Interviewer: What is the target?

Designer: A nucleoside-diphosphate sugar epimerase from Paenibacillus, possibly just one domain of it.

Interviewer: And the site?

Designer: A largely hydrophobic helical surface, bordered by charged residues and the C-terminal tail. All structures and outcomes here come from a structural model: plausible predictions, but unmeasured.

Interviewer: The target sequence is MSDLLSSLESAAKTERCQAIMRLLSSIAVEEMALAHIVNGEAEKIQYVMGTLNPEIKGPEAVSVQDLFTVQDSVRKMMEEVLLREMMLHIKFENMLGALAKTSMQPKIP

The starting 74-residue minibinder is MSEAEKVLSLFSKEQLEKAEETVFALARKTPGMSPKEQAEALRKLVKESPRSMRAALLLVWFALLEEGADEKNN

The two are predicted to dock like this:
């Protein structure tokens, strides 16, 4: 933990390493955003269906309009997930490429 | 806040500790590996890991690479 901070602060002296840290931050933020999107849509589905968590109150009645609203929400979620997966794939591949470009060897702990 | 502090703040202590365990194990296997082989082993490790762990694994690997570079320059 303290060794990790010290190593990263030493590395942050170059623009290359600062860019790598910003890319890693971006990856971490995208992973959290993806998790929030999926969890939020799952909770909406559970709420409309009123079935998967007894501590969550469902609606008093489910209309056809409610089902179309859920369907539209799921479609938007799938579109957002696909876009973020594509961006994450590109970011991961760029990161792996950047880490592999040098003949550097990791410190053996 | 420094860039290092900013990026570390995105992860829980538990994520970083687990990432260190996992990445240190990989690093101990790298003697005899080419850079291409190391990259492929890292890719496999990341893909086999929970999505929530991927950035933390890469961060720890990056830190070990920079420490290794510092050792050679010192």
């Amino acid at each position: 933990m303290s060794d990790l901070l010290s190593s990263l602060e030493s590395a942050a002296k170059t623009e290359r390493c600062q860019a790598i840290m910003r890319l890693l931050s971006s990856i971490a933020v995208e992973e959290m955003a993806l998790a929030h999107i999926v969890n939020g849509e799952a909770e909406k589905i559970q709420y409309v269906m009123g079935t998967l968590n007894p501590e969550i109150k469902g609606p008093e009645a489910v209309s056809v309009q409610d089902l179309f609203t859920v369907q539209d929400s799921v479609r938007k979620m799938m579109e957002e997930v696909l876009l973020r997966e594509m961006m994450l794939h590109i970011k991961f591949e760029n990161m792996l490429g950047a880490l592999a470009k040098t003949s550097m060897q990791p410190k053996i702990p | 806040m420094s860039e290092a502090e900013k990026v570390l703040s995105l992860f829980s202590k538990e994520q970083l500790e687990k990432a260190e365990e996992t990445v240190f194990a990989l690093a101990r296997k790298t003697p005899g590996m080419s850079p291409k082989e190391q990259a492929e082993a890292l890719r496999k490790l990341v893909k086999e890991s929970p999505r929530s762990m991927r950035a933390a694994l890469l961060l720890v690997w990056f830190a070990l690479l920079e420490e290794g570079a510092d050792e050679k320059n010192n």

Each step mutates the reference, the best binder so far. What about Ala27 to Leu with Leu65 to Phe?

Designer: Ala27 grazes the target's tail, while Leu65 meets its Leu99, Met104 and Pro106. Together the mutations are predicted to weaken binding. Leu27 reaches Pro106, but Phe65 loses Leu99, and binder Thr30, Gln38 and Trp61 lose their tail contacts. The added bulk may displace the tail.

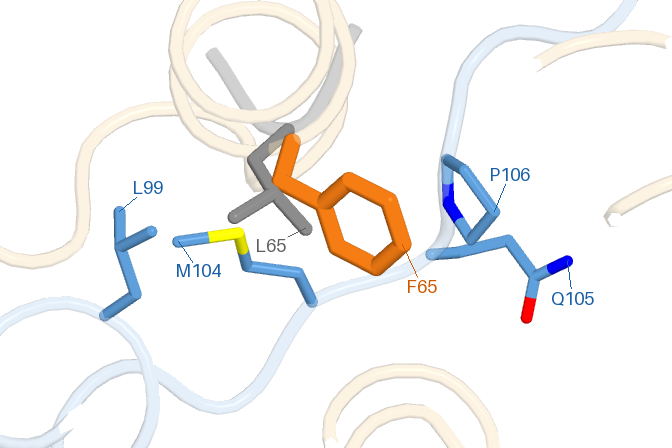
Leu65 to Phe near target Leu99, Met104 and Pro106, with the old side chain gray, the new orange and the target blue. Each close-up shows one of several predicted models, with close polar atoms joined by dashes; only those that persist from model to model count as bonds in the text.

Interviewer: Ser2 to Ala with Ala4 to Gly?

Designer: Ser2 brushes target Glu9; Ala4 rests against target Leu8 and Glu9. The pair is expected to reduce affinity. Ala2 makes no lasting contact and Gly4 only faint ones. Glycine may cost both packing and helix stability, though its effect isn't isolated.

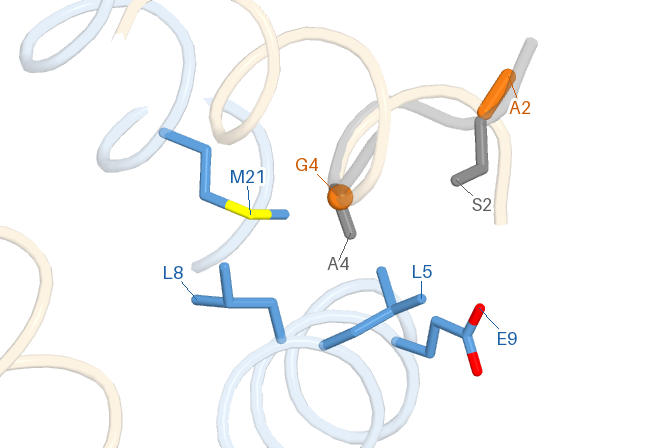
Ala4 to Gly and Ser2 to Ala, with target Leu5, Leu8 and Glu9.

Interviewer: Phe24 to Ile?

Designer: Phe24 lies against target Pro109. Predicted binding is essentially unchanged. Ile24 keeps that contact, so the ring seems dispensable. The starting design remains the reference.

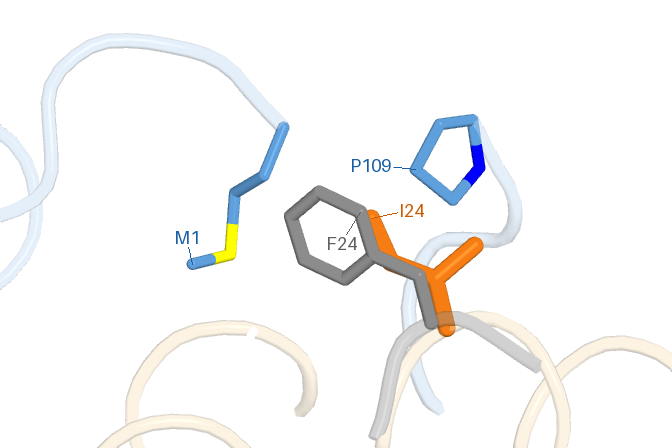
Phe24 to Ile beside target Met1 and Pro109.

Interviewer: Lys13 to Asp?

Designer: Lys13 only skims target Met1. Affinity is expected to stay level. Asp13 is equally peripheral, which probably makes the charge reversal harmless.

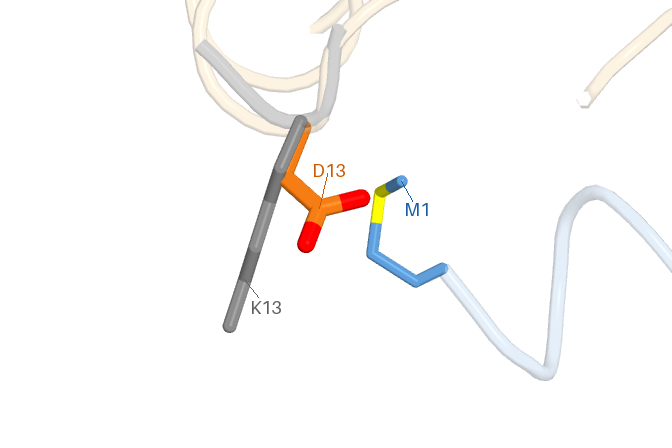
Lys13 to Asp near target Met1.

Interviewer: Arg51 to Met?

Designer: Arg51 forms salt bridges with target Glu31 and Glu85. The complex is predicted to be about as stable. Met51 settles against target Leu88 and Phe92, perhaps repaying the lost charge pairing with hydrophobic contact.

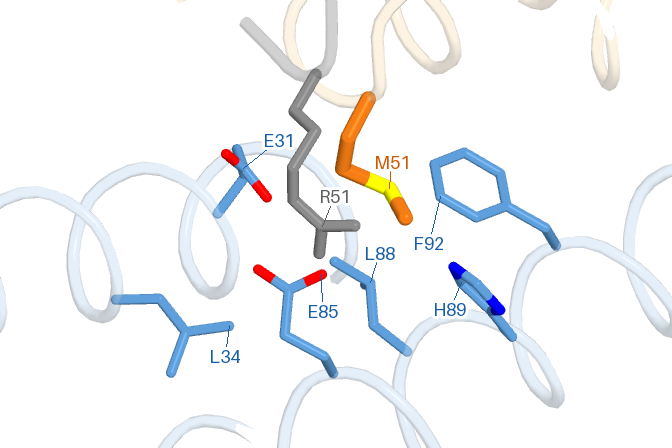
Arg51 to Met among target Glu31, Glu85, Leu88 and Phe92.

Interviewer: Leu58 to Ala?

Designer: Leu58 sits against target Leu24, Phe92 and Met95. This mutation is predicted to stabilize the complex, and becomes the reference. Ala58 still meets Phe92 and Met95, but not Leu24. Leucine may crowd this spot, although the contacts alone don't explain the gain.

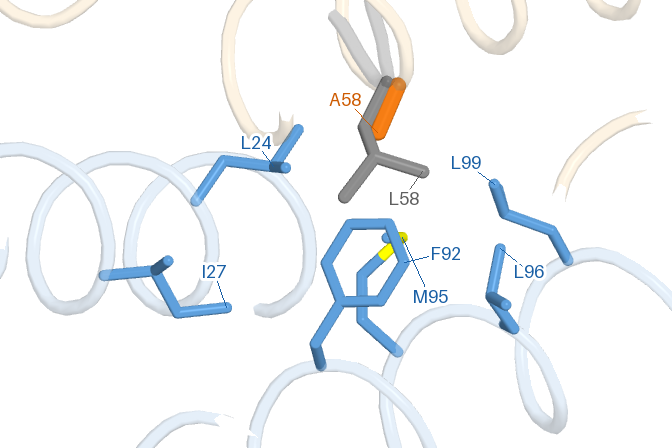
Leu58 to Ala facing target Leu24, Phe92 and Met95.

Interviewer: Leu65 to Met?

Designer: Leu65 nestles among target Leu99, Met104 and Pro106. The mutant is predicted to bind far more weakly. The model cannot place it reliably, so there are no new contacts to explain why.

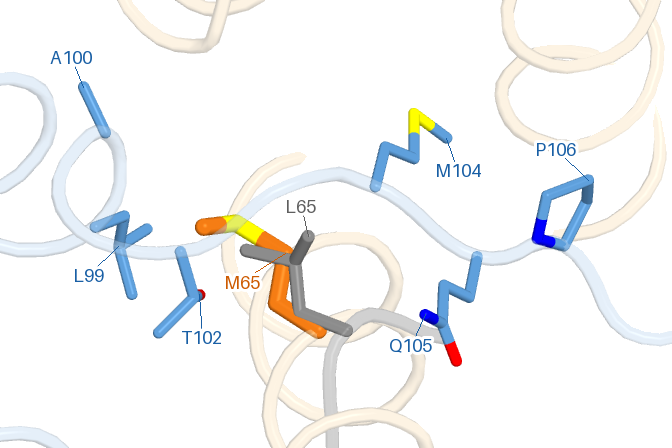
Leu65 to Met near target Leu99, Met104 and Pro106.

Interviewer: What about Leu65 to Met together with Glu66 to Val?

Designer: Leu65 has those same partners; Glu66 touches target Ala11 and forms a salt bridge with target Arg16. The combination is expected to enhance affinity, and both mutations enter the reference. Met65 retains leucine's contacts, while Val66 gives up the bridge and meets target Ser7, Ala11 and Met104. Since Met65 alone fares badly, valine apparently makes the difference, perhaps by packing between the target's helix and tail. Valine without Met65 is untested.

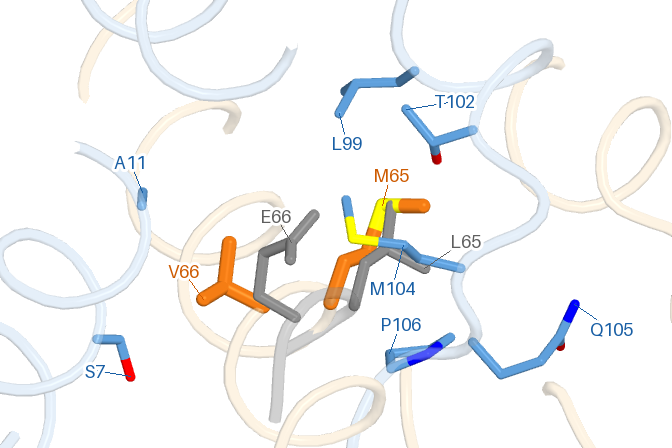
Leu65 to Met and Glu66 to Val, with target Ser7, Ala11, Leu99 and Met104.

Interviewer: Pro35 to His with Asp70 to Gln?

Designer: Pro35 lightly touches target Ala100 and Gln105; Asp70 hydrogen-bonds to target Ser10. These mutations are predicted to destabilize the complex. Gln70 keeps its bond, and His35 meets target Ser103 and bonds to Gln105. But binder Leu42 loses target Leu96, so the new contacts may come at the expense of hydrophobic packing.

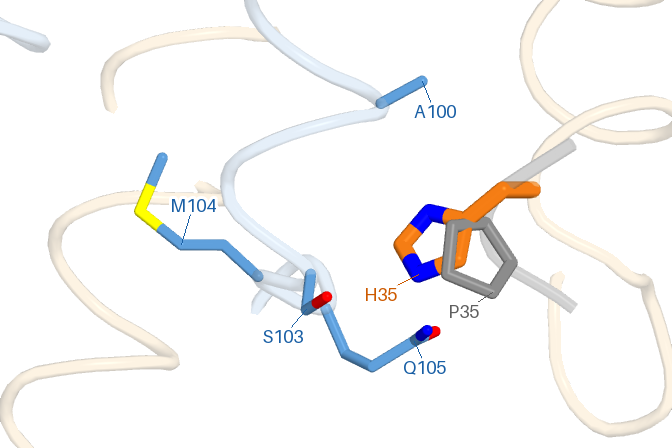
Pro35 to His near target Ala100, Ser103 and Gln105.

Interviewer: Pro31 to Tyr?

Designer: Pro31, in a loop, leans on target Ile108. Weaker binding is predicted. Tyr31 keeps that contact, but binder Arg28 loses its hydrogen bond to the backbone of target Pro109, and binder Thr30 leaves target Pro106. Proline's rigidity probably shapes this loop for the tail.

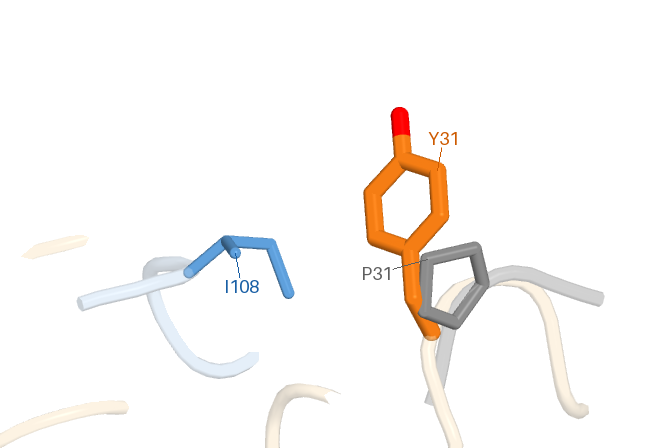
Pro31 to Tyr beside target Ile108.

Interviewer: Glu71 to Asp?

Designer: Glu71 forms a salt bridge with target Lys107. No real change in affinity is expected. Asp71 preserves the bridge, suggesting that either acid reaches. The reference keeps glutamate.

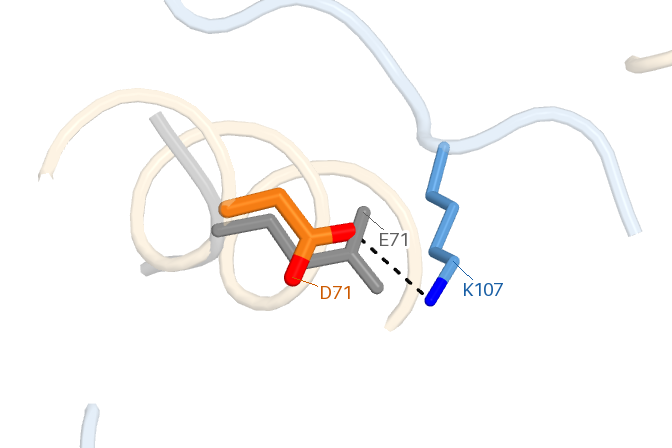
Glu71 to Asp beside target Lys107.

Interviewer: Met33 to Gln?

Designer: Met33 is a loop residue without a consistent target partner. Predicted stability holds steady. Gln33 gains a backbone hydrogen bond with target Gln105, possibly offset by binder Thr30 losing target Pro106. Methionine stays.

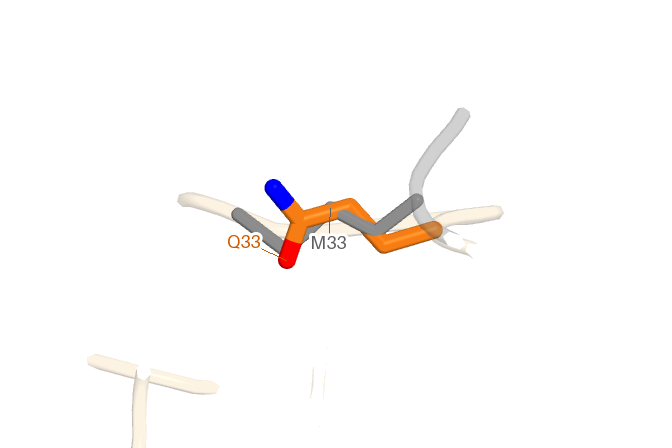
Met33 to Gln, with no target residue near enough to show.

Interviewer: Leu16 to Pro?

Designer: Leu16, in the binder's second helix, contacts target Met1 and Leu4. This is predicted to destabilize the complex severely. No dependable arrangement emerges; proline lacks a backbone amide hydrogen and probably disrupts the helix.

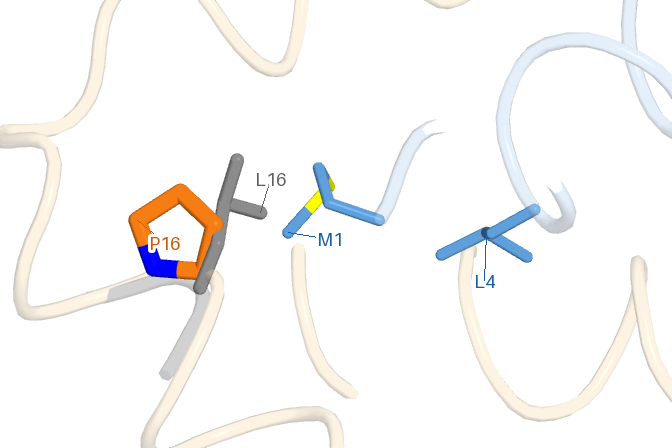
Leu16 to Pro near target Met1 and Leu4.

Interviewer: Phe24 to Asn?

Designer: Phe24 still rests on target Pro109. The mutant is predicted to bind about as tightly. Asn24 touches Pro109 too, so this position apparently tolerates even a small polar residue. The reference is unchanged.

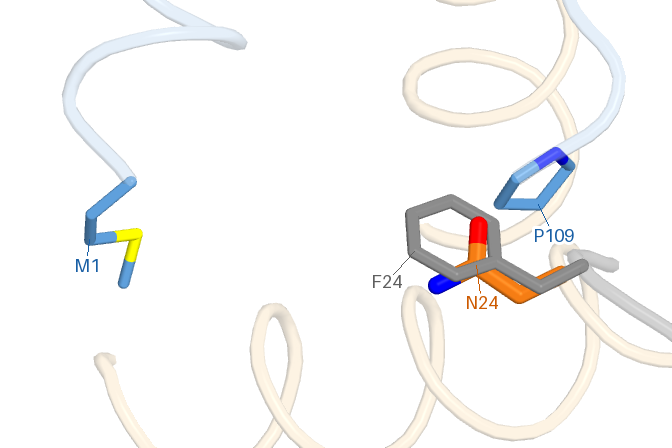
Phe24 to Asn beside target Met1 and Pro109.

Interviewer: Val66 to Asn?

Designer: Val66 touches target Ser7, Ala11 and Met104. Affinity is expected to fall sharply. Asn66 retains only Ala11. Like glutamate, it is polar and fares poorly alongside Met65, suggesting this spot prefers a nonpolar group.

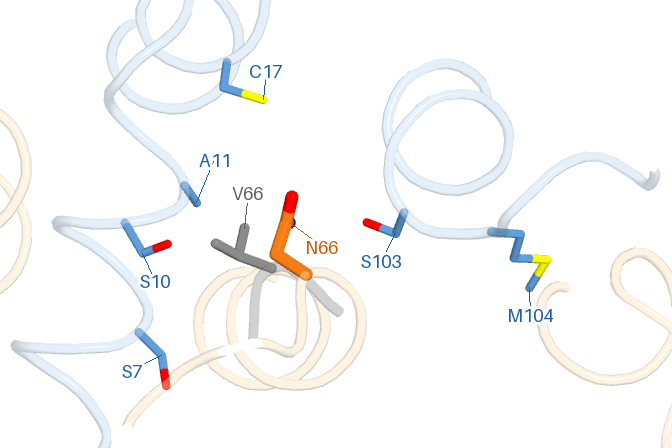
Val66 to Asn among target Ser7, Ala11 and Met104.

Interviewer: Arg28 to Val with Leu64 to Tyr?

Designer: Arg28 bonds to the backbone of target Pro109. Leu64 touches target Pro106 and shares a backbone hydrogen bond with target Lys107. The pair is predicted to weaken binding greatly. Tyr64 keeps those interactions and adds Pro109, while Val28 meets target Ile108 but loses the bond. That bond also disappears in neutral steps, so its loss seems insufficient; tyrosine's bulk may contribute.

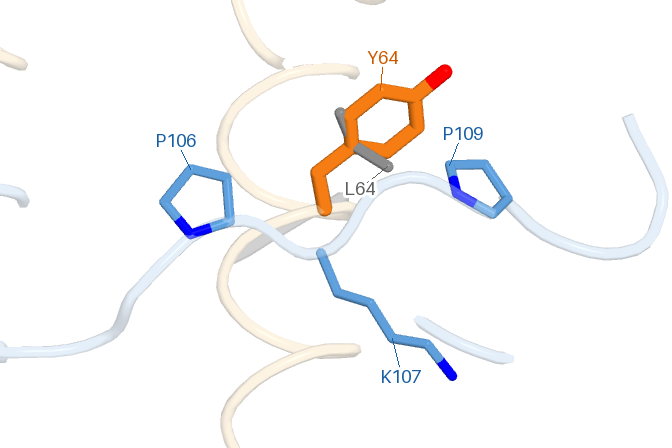
Leu64 to Tyr near target Pro106, Lys107 and Pro109.

Interviewer: Gln38 to Asn with Met65 to Val?

Designer: Gln38 hydrogen-bonds to target Gln105; Met65 contacts target Leu99, Met104 and Pro106. Together they are expected to reduce affinity substantially. Asn38 keeps its bond, but Val65 misses Leu99, and binder Arg54 loses its salt bridges to target Glu31 and Glu85. Valine may be too short, though either mutation could be responsible.

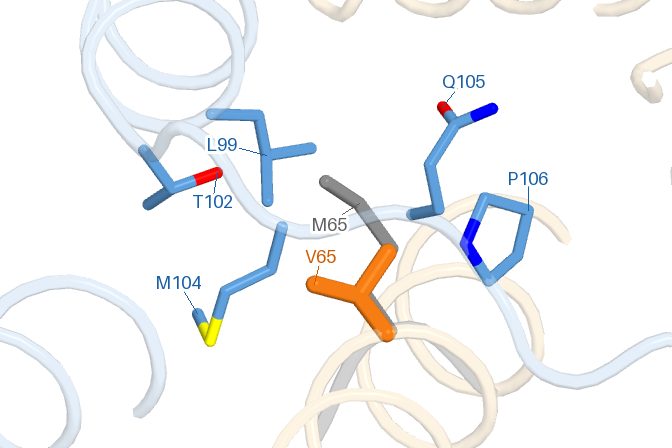
Met65 to Val near target Leu99, Met104 and Pro106.

Interviewer: Glu5 to Gln?

Designer: Glu5 just grazes target Leu5. Predicted affinity hardly moves. Gln5 makes firmer contact there, but charge seems unimportant at this edge. It isn't retained.

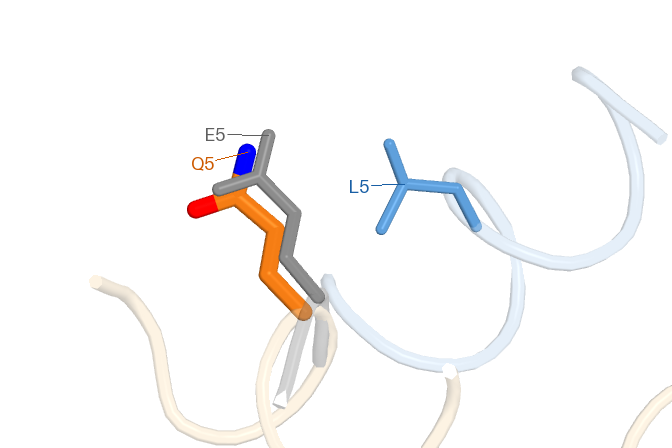
Glu5 to Gln beside target Leu5.

Interviewer: Which design comes out best?

Designer: The one carrying Leu58 to Ala, Leu65 to Met and Glu66 to Val, predicted to bind far more tightly than the start, with a confidently modelled interface.

Its sequence is MSEAEKVLSLFSKEQLEKAEETVFALARKTPGMSPKEQAEALRKLVKESPRSMRAALALVWFALMVEGADEKNN

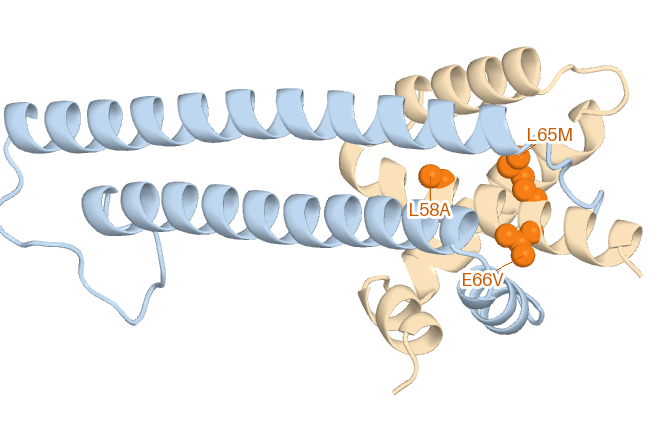
The final complex, target pale blue and binder pale orange, with changed side chains as orange spheres.

Interviewer: So what does this target want from a binder?

Designer: The predictions favor a hydrophobic face on the binder's fourth helix. Phe62, never varied, lies at its center against target residues including Leu8, Ile20, Met21 and Leu99. Nearby, they favor small Ala58, a side chain at 65 that reaches target Leu99, and nonpolar Val66, with Met65 favored only in valine's company.

In the model, binder Leu8 and Leu16 cover the target's N-terminus, while Pro31, Gln38 and Leu64 hold its tail. Around the rim, binder Arg43 and Arg54 pair with target glutamates, and either acid at 71 pairs with target Lys107. Binder positions 5, 13, 24, 33 and 51 tolerate the substitutions tried.

The predictions argue against proline at 16, tyrosine at 31 and polar residues at 66 beside Met65. Less certainly, because these came in paired mutations, they disfavor glycine at 4 and added bulk against the target's tail.